Nanobody mutations against small ribosomal subunit protein bS6

The target is small ribosomal subunit protein bS6 from Alphaproteobacteria: MALYEHTFIARQDLSTAQAEGLIEHFQQVLTDNGGSVSDTEYWGLKTMAYKINKNRKGHYAYMRSDAPSAAVQEMERLMRLHDDVMRVLTVRVDEHEEGPSAVIQAKNARDERGPRRDRGPRRD

The starting nanobody, numbered sequentially rather than by an antibody scheme, is: QVQLQESGGGLVQAGGSLRLSCAASGNISRILQMGWYRQAPGKEREFVAGIFGEYPEYADSVKGRFTISRDNAKNTVYLQMNSLKPEDTAVYYCAADRALYDEAYWGQGTQVTVSS

Predicted complex (target, then binder):
């Protein structure tokens, strides 16, 4: 058993509901394999630093888990096989943060102030 | 805010080499992808190379000549450019995705000039 943070990117053509469904699906994979998931976050449809499979944007998703390494390996295996998942990153951590991630905290602060323009030119 | 600082550009003869660096600072904990673009005068900005975790990708025009690498401890991405050609002359921009915003972040650029 160990603590992990998982981030995955799903193809841009999905709806928000479909992307959130992927989070629920992979959360279930971890719990079915003896893990637990303390938090999930949908980070939104974000512009990537470069295109992946002709996608300029991707749906970013985040989970915090406490799981056997075998459960994480099975989830990552299924993510890599999934047609809608483009990238997966898992990081082992010593402890989970309490409350929303810095991404969600920053989004909440910006929603209170309104959106601002991107700093640099857009890429293709 | 993430700040991207490019360095390592300059003037080099064809066949030569340069190493570009892009250091990320600020709130960097959620940078997943970093990469390089270039823009020659009068042309569109084009992808050169990118890295996600340990997985590099390259434009066809630079495969075998350029190598991207990342130092996770320093949140720095390097572009080793070998066998440089006059066609590689451009301003090279570092880019990073920031999950905090809907848009990618860009550096200010560093000039690379390859003389024949």
């Amino acid at each position: 058993m160990a603590l992990y943070e998982h981030t995955f990117i799903a193809r841009q053509d999905l709806s928000t509901a479909q992307a959130e469904g992927l989070i629920e699906h992979f959360q279930q994979v971890l719990t079915d394999n003896g893990g637990s998931v303390s938090d999930t976050e949908y980070w939104g449809l974000k512009t990537m630093a470069y295109k992946i499979n002709k996608n300029r944007k991707g749906h970013y998703a985040y989970m915090r888990s406490d799981a056997p390494s075998a459960a994480v390996q099975e989830m990552e295996r299924l993510m890599r096989l999934h047609d809608d998942v483009m990238r997966v990153l898992t990081v082992r951590v010593d402890e989970h943060e309490e409350g929303p991630s810095a991404v969600i905290q920053a989004k909440n602060a910006r929603d209170e102030r309104g959106p601002r323009r991107d700093r640099g030119p857009r890429r293709d | 805010q993430v700040q991207l600082q490019e360095s390592g550009g300059g003037l080099v003869q064809a066949g030569g080499s340069l190493r570009l660096s892009c250091a990320a600072s600020g709130n960097i904990s959620r940078i997943l992808q970093m990469g390089w673009y270039r823009q020659a005068p009068g042309k569109e900005r084009e992808f050169v190379a990118g890295i996600f975790g340990e997985y590099p990708e390259y434009a066809d025009s630079v495969k075998g000549r350029f190598t991207i690498s990342r130092d996770n401890a320093k949140n720095t991405v390097y572009l080793q450019m070998n066998s440089l050609k006059p066609e590689d002359t451009a301003v090279y921009y570092c880019a990073a995705d920031r999950a905090l915003y809907d848009e990618a972040y860009w550096g200010q650029g560093t000039q690379v000039t390859v003389s024949s």

All structures and binding effects described here are predicted by computation, and none has been measured.

What happens when the binder's CDR1 takes the mutation Arg30Ser? The variant is about level with the starting design by the score, so that design remains the baseline. Arg30 forms a salt bridge with target Glu5 and lies against target Trp43 and Val103. Serine is probably too short to do the same, but the variant cannot be placed reliably, which leaves the tie unexplained.

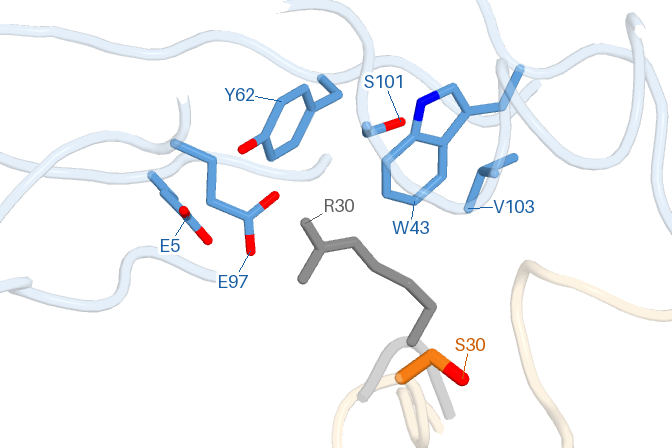
Arg30Ser, with the old side chain gray, the new one orange, and target residues including Glu5, Trp43 and Val103 blue. Here and below, any dashes link polar atoms that lie close in one sampled model; the discussion ignores those that don't recur across predictions.

How do Gln33Tyr in CDR1 and Glu57Trp in CDR2 fare together? They underperform in silico and are dropped. Both original residues touch target Tyr50, and Glu57 pairs with target Arg87. The variant's binding geometry is uncertain, but tryptophan cannot form that salt bridge, and two added rings may crowd the site.

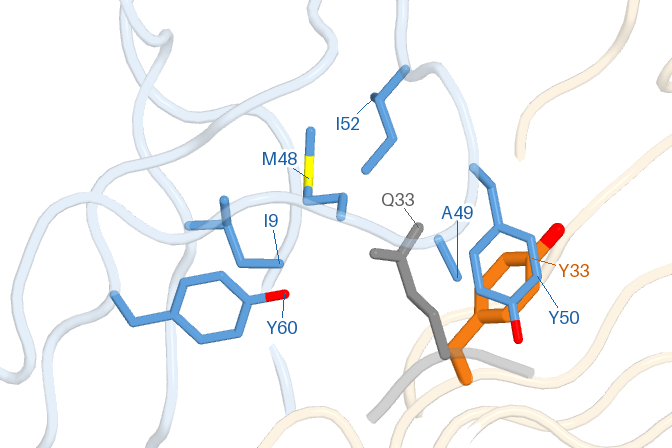
Gln33Tyr beside target Met48, Ala49 and Tyr50.

What does Ala99Val do in CDR3? It outperforms the baseline in silico and is kept. Alanine touches target Trp43 and hydrogen-bonds through its backbone to target Lys46. Valine preserves both contacts and also reaches target Tyr60 and Val103, suggesting that its two extra methyl groups fill spare hydrophobic space.

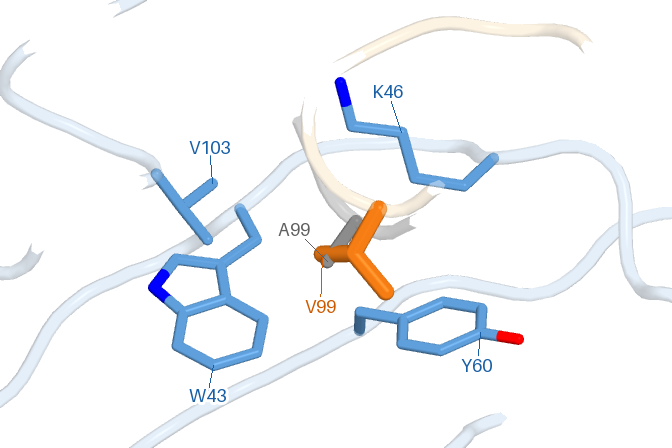
Ala99Val among target Trp43, Lys46, Tyr60 and Val103.

With Val99 in place, how does Arg30Gly compare? It is inferior by the score, so arginine stays. In this baseline Arg30 forms salt bridges with target Glu5 and Glu97, rests against Trp43, Tyr62 and Val103, and hydrogen-bonds to Tyr62. Glycine makes no lasting contact, and new CDR3 contacts with target Lys46, Thr47 and Ala106 apparently fail to compensate.

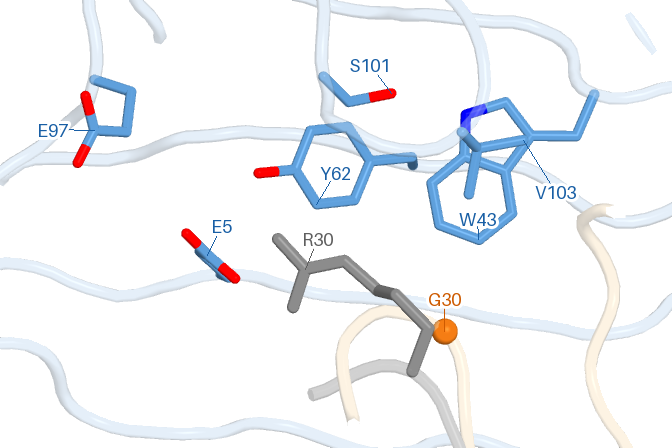
Arg30Gly near target Glu5, Trp43, Tyr62 and Glu97.

What follows from combining Leu32Met, Ile51Val, Val99Ile and Leu100Phe, across all three CDRs? The combination underperforms in silico and is set aside. The binder shifts, and its residue 32 trades target Thr7 and Tyr60 for Leu89. Residue 51 loses its backbone hydrogen bond to target Tyr50, and residue 99 retains only target Trp43. Phe100 finds target Trp43 and Tyr62, but binder Gln33, Asp97 and Asp102 lose hydrogen bonds. No single mutation can be blamed.

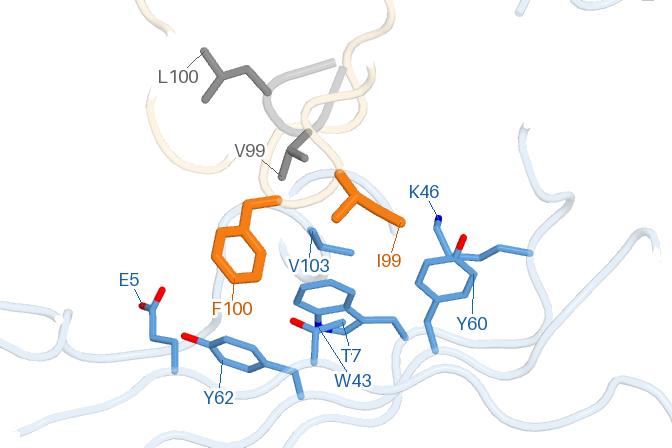
Leu100Phe and Val99Ile near target Trp43, Tyr62 and Val103, with the old binder superimposed on the new pose.

Where do Arg30Phe, Gly50Ile, Asp97Leu and Asp102Asn leave the design? It is inferior by the score, and the baseline stands. Gly50 only grazes target Tyr50, but Arg30 pairs with target Glu5 and Glu97, Asp97 hydrogen-bonds to target Tyr60, and Asp102 pairs with target Lys46. Removing those charged groups may be costly, though there is no dependable model of the variant to check.

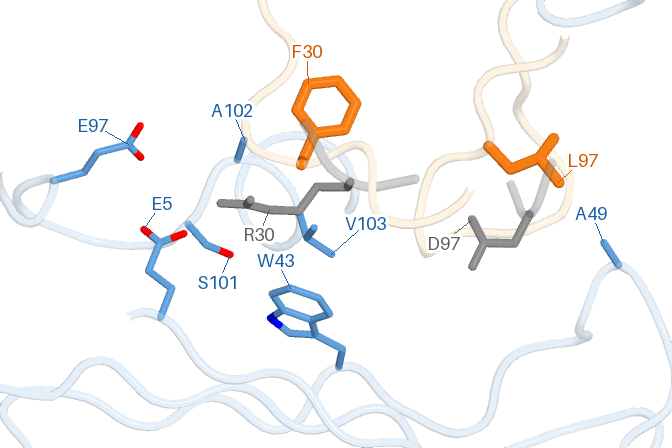
Arg30Phe and Asp97Leu with target Glu5, Trp43, Ala49 and Glu97.

What about Pro56Thr in CDR2 with Asp97Asn, Leu100Ala and Ala104Leu in CDR3? This set is superior by the score, and all four are carried forward. Asn97 exchanges the hydrogen bond to target Tyr60 for one to the backbone of target Thr47, and both it and Leu104 rest on target Ala49. Ala100 still touches target Val103, while residue 56 stays off the interface. Binder Tyr55 also gains a hold on target Val88. A closer fit around target Thr47 and Ala49 may explain the gain, but the mutations are not tested separately.

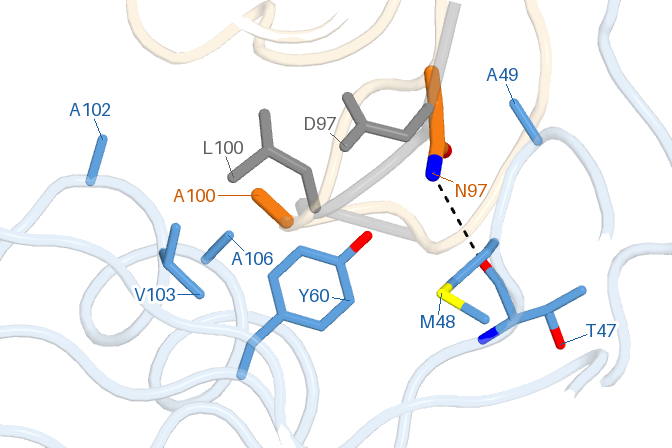
Leu100Ala and Asp97Asn near target Thr47, Ala49, Tyr60 and Val103.

How does this baseline respond to Gly50Arg with Ala100Leu? The pair underperforms by a wide margin in silico and is discarded. Gly50 lies just at the edge of target Tyr50 and Ala100 meets target Val103, but their replacements cannot be positioned with confidence. Since earlier baselines accommodate Leu100, suspicion falls mainly on arginine, which may not fit where glycine sits.

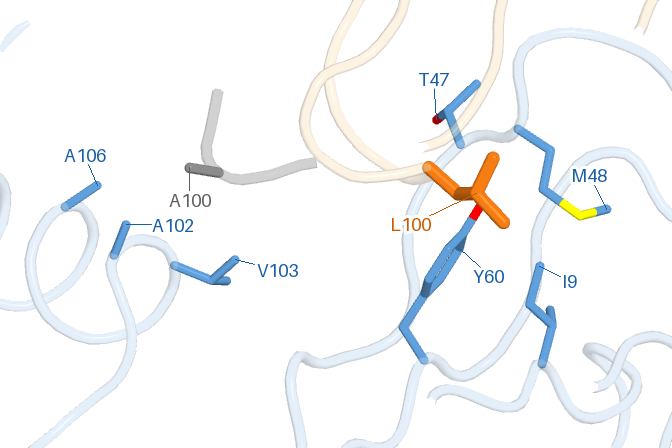
Ala100Leu near target Ala102, Val103 and Ala106, with the variant superimposed on the earlier pose.

What is the effect of Phe52Asp in CDR2? The variant is far inferior by the score, and phenylalanine is retained. Its ring covers Ile9, Arg87 and Leu89 on the target's strands. Aspartate gains a salt bridge with Arg87 and a hydrogen bond to target Tyr50, but leaves Ile9 and Leu89, while binder Tyr55 lets go of target Val88. New polar bonds seem a poor exchange for covering this hydrophobic patch.

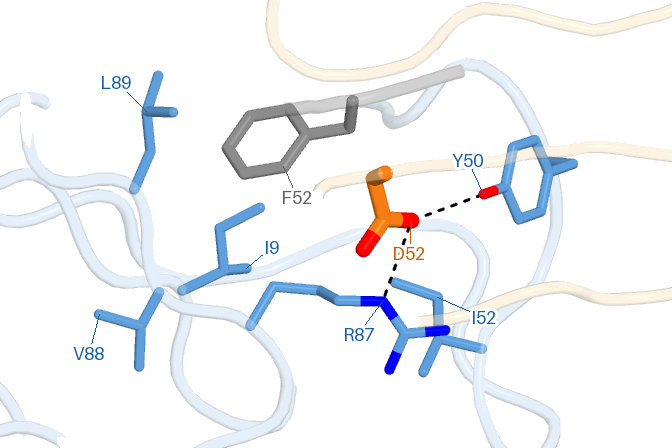
Phe52Asp among target Ile9, Tyr50, Arg87 and Leu89.

In the same loop, what does Tyr55Ser do? It underperforms in silico and is not kept. Tyrosine lies along target Arg87 and Val88 and hydrogen-bonds to the Val88 backbone, whereas serine touches only Arg87. Both carry a hydroxyl, so the ring's reach and surface probably make the difference.

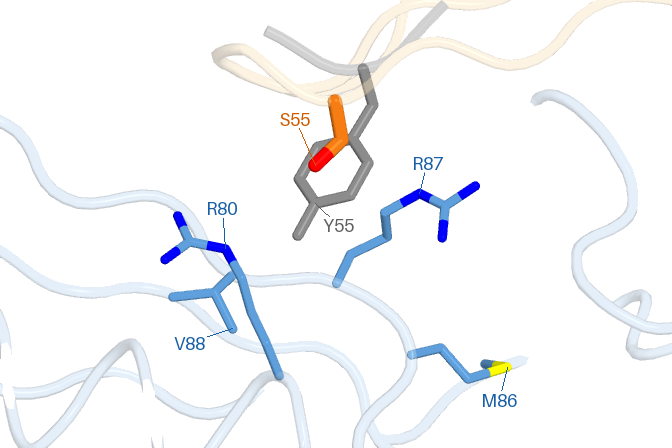
Tyr55Ser beside target Arg87 and Val88.

How does Ile51Phe, also in CDR2, turn out? It is markedly inferior by the score, so isoleucine stays. Here Ile51 only brushes target Tyr50, and phenylalanine has no stable contact. Yet the binder moves, and its Gln33 and Tyr37 lose their hydrogen bonds to the backbone of target Ala49. The larger ring may disturb the nanobody's own packing and so affect the interface indirectly.

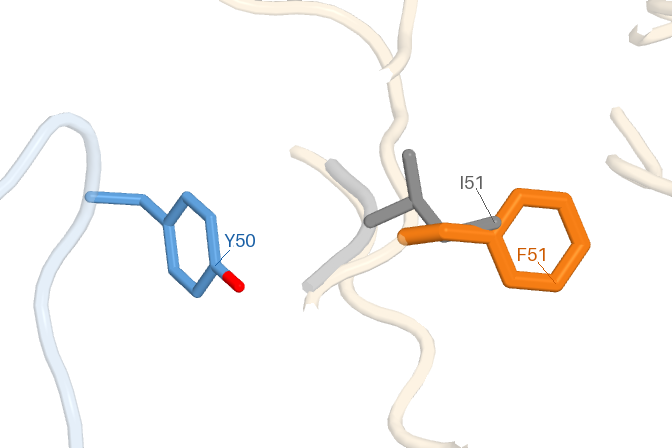
Ile51Phe near target Tyr50.

What happens when Arg30Gly is paired with Tyr101Asp in CDR3? The pair outperforms in silico and enters the baseline. Glycine gives up the salt bridges with target Glu5 and Glu97, Asp101 only skims target Arg110 as tyrosine does, and binder Val99 regains target Val103, a contact lost when Asn97 and its companions arrive. Aspartate may suit the nearby positive charge, and Arg30 has less packing to lose than when its removal alone underperforms. The contacts do not settle which matters.

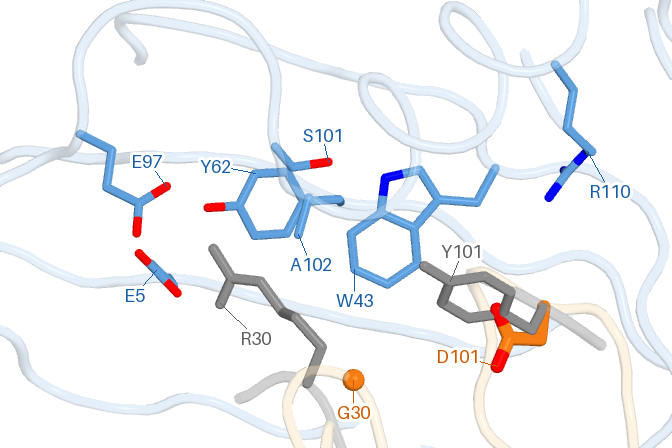
Arg30Gly and Tyr101Asp with target Glu5, Glu97 and Arg110.

What does Ile51Tyr bring? It underperforms in silico, leaving the baseline unchanged. The backbone of Ile51 now hydrogen-bonds to target Tyr50, and the mutation reduces this to a glancing contact. As with phenylalanine, an aromatic ring seems to fit less well than the branched aliphatic side chain.

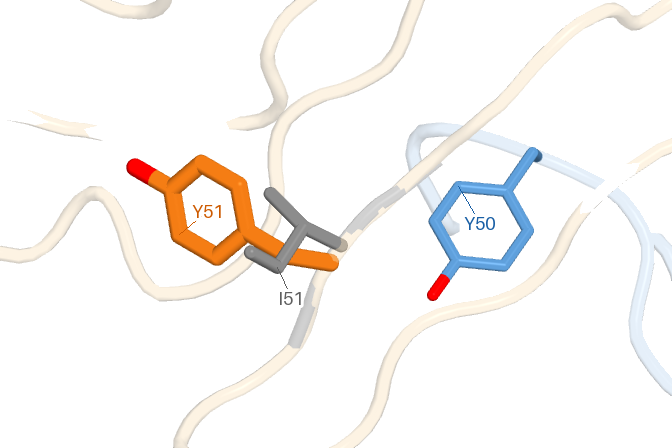
Ile51Tyr next to target Tyr50.

How do Asn97Phe and Leu104Met fare in CDR3? They are inferior by the score, and neither is adopted. Met104 still meets target Ala49. Phe97 touches target Thr47 and Ala49 but lacks asparagine's hydrogen bonds to the Thr47 backbone and to target Tyr60. Binder Gln33 also leaves target Tyr50 for Tyr60. Disruption of this polar network is a plausible cause, although the step does not isolate it.

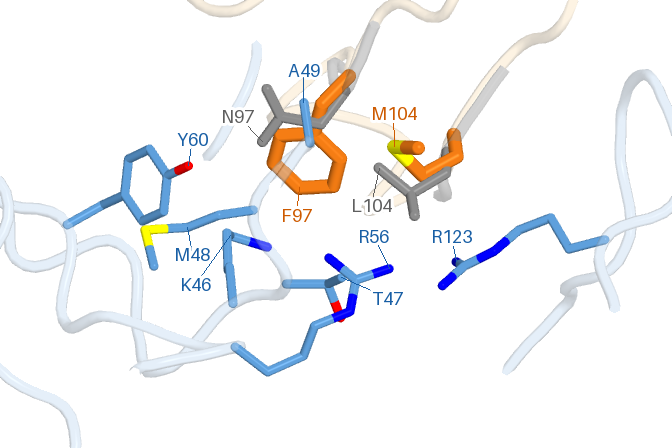
Asn97Phe and Leu104Met near target Thr47, Met48, Ala49 and Tyr60.

What comes of Tyr55Met together with Ala100Phe? The variant underperforms heavily in silico and is dropped. Methionine keeps target Arg87 but loses both the packing and the hydrogen bond at Val88. Phe100 spreads over Ala102, Val103 and Ala106 on the target's helix, but loses the backbone hydrogen bond that Ala100 makes to target Arg110. The added nonpolar contact apparently cannot offset these losses.

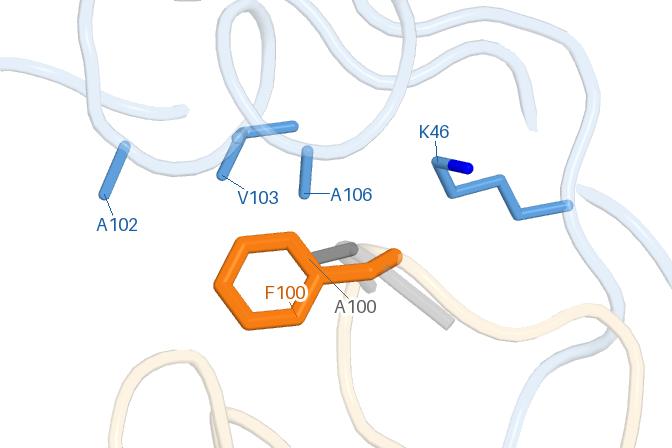
Ala100Phe beside target Ala102, Val103 and Ala106.

How does the CDR2 pair Ile51Val and Tyr55Glu compare? It is inferior by the score, and the baseline holds. Valine preserves the backbone hydrogen bond to target Tyr50. Glutamate forms salt bridges with target Arg80 and Arg87 but, like serine and methionine, misses Val88. Charge pairs must compete with water and may be worth less here than tyrosine's fit, though valine could share the cost.

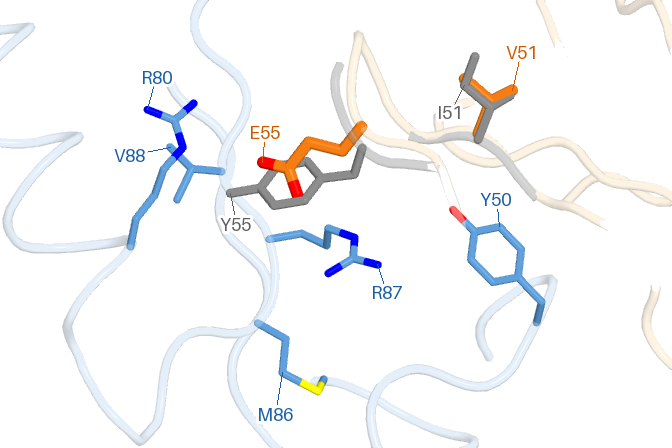
Tyr55Glu and Ile51Val with target Tyr50, Arg80, Arg87 and Val88.

What do Ile28Thr in CDR1 and Arg98Asn in CDR3 do? Together they outperform in silico, and both are kept. Neither position holds a lasting contact with the target, before or after. Nearby, binder Val99 gains a backbone hydrogen bond to target Lys46, and binder Leu32 loses target Thr7. The loops may settle differently, but the contacts offer no clear explanation.

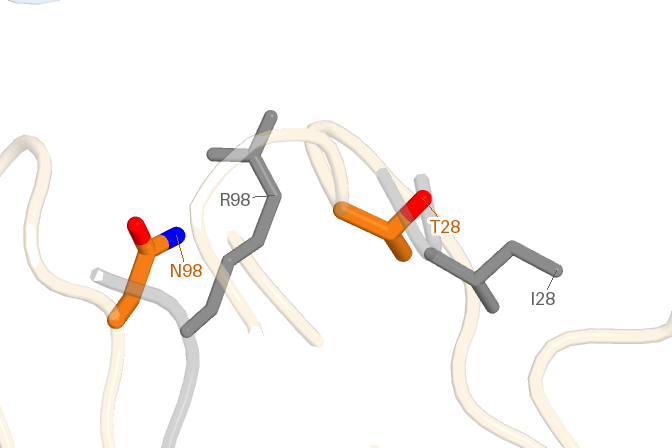
Ile28Thr and Arg98Asn, with no target residue close enough to draw.

What is the result of Gly30Ser, Tyr55Ser, Glu57Asp and Asp101Tyr in one step? The set underperforms in silico and is not retained. Ser30 hardly reaches the target, Asp57 keeps the salt bridge with target Arg87 and adds a hydrogen bond to target Tyr50, and Tyr101 meets target Ala106. Ser55, however, has only faint contact with target Arg87 and Val88. Because Tyr55Ser also underperforms alone, it probably contributes.

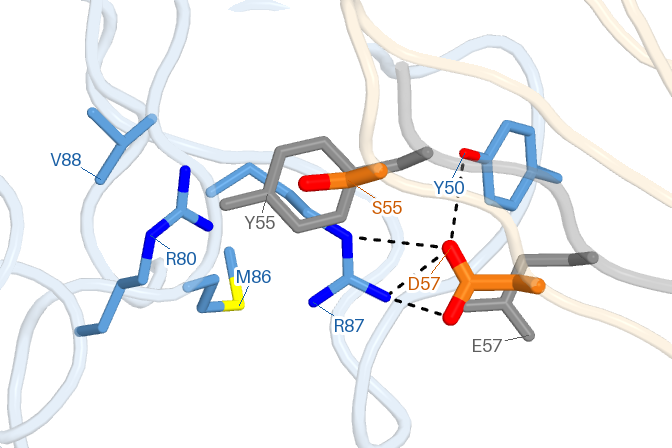
Tyr55Ser and Glu57Asp near target Tyr50, Arg87 and Val88.

How does Leu32Met in CDR1 fare alone? It is superior by the score and joins the baseline. Leucine touches only target Tyr60, whereas methionine spans Tyr60 and Trp43, and binder Asn97 gains contact with target Ala49. A longer, flexible side chain containing sulfur plausibly suits these aromatic rings. The same mutation appears earlier in an underperforming set with a shifted pose, so a group's result need not apply to each member.

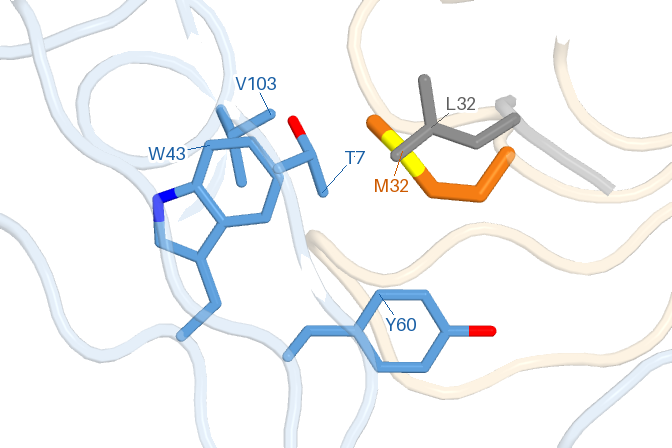
Leu32Met among target Thr7, Trp43, Tyr60 and Val103.

This design is the best overall, far outperforming the start in silico, and its interface is predicted with confidence: QVQLQESGGGLVQAGGSLRLSCAASGNTSGIMQMGWYRQAPGKEREFVAGIFGEYTEYADSVKGRFTISRDNAKNTVYLQMNSLKPEDTAVYYCAANNVADDELYWGQGTQVTVSS

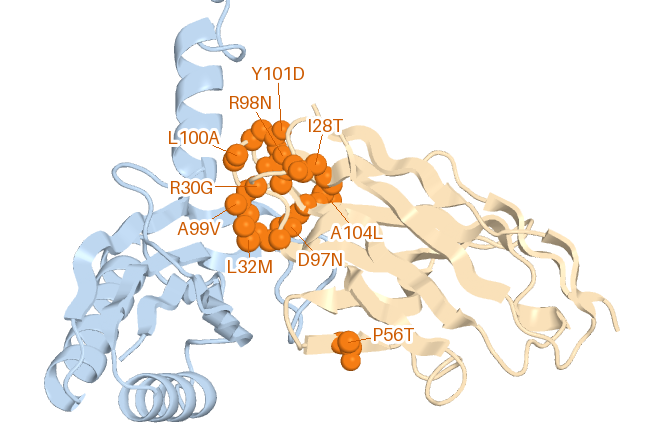
The final complex, with the target pale blue, the binder pale orange, and side chains that differ from the start as orange spheres.

The predictions favor a binder that grips the target from Lys46 to Tyr50 with hydrogen bonds, many to the backbone. The polar side chains of binder Gln33, Tyr37, Asn97 and Asp102 supply these, with Phe47 and Leu104 packing alongside. On the target's strands, the models prefer binder Phe52 over Ile9 and Leu89, binder Tyr55 reaching the Val88 backbone, and an acidic residue at binder position 57 facing Arg87. Against target Trp43 and Tyr60, they favor medium-sized hydrophobic side chains, the binder's Met32 and Val99.

The predictions argue most directly against aspartate at binder position 52, aromatic rings at 51 and giving up tyrosine at 55. Bulky residues at 50, 97 and 100 also look unfavorable, though that evidence comes only from combined mutations. Arg30 is dispensable in some settings, and added salt bridges do not rescue the variants that lose Phe52 or Tyr55.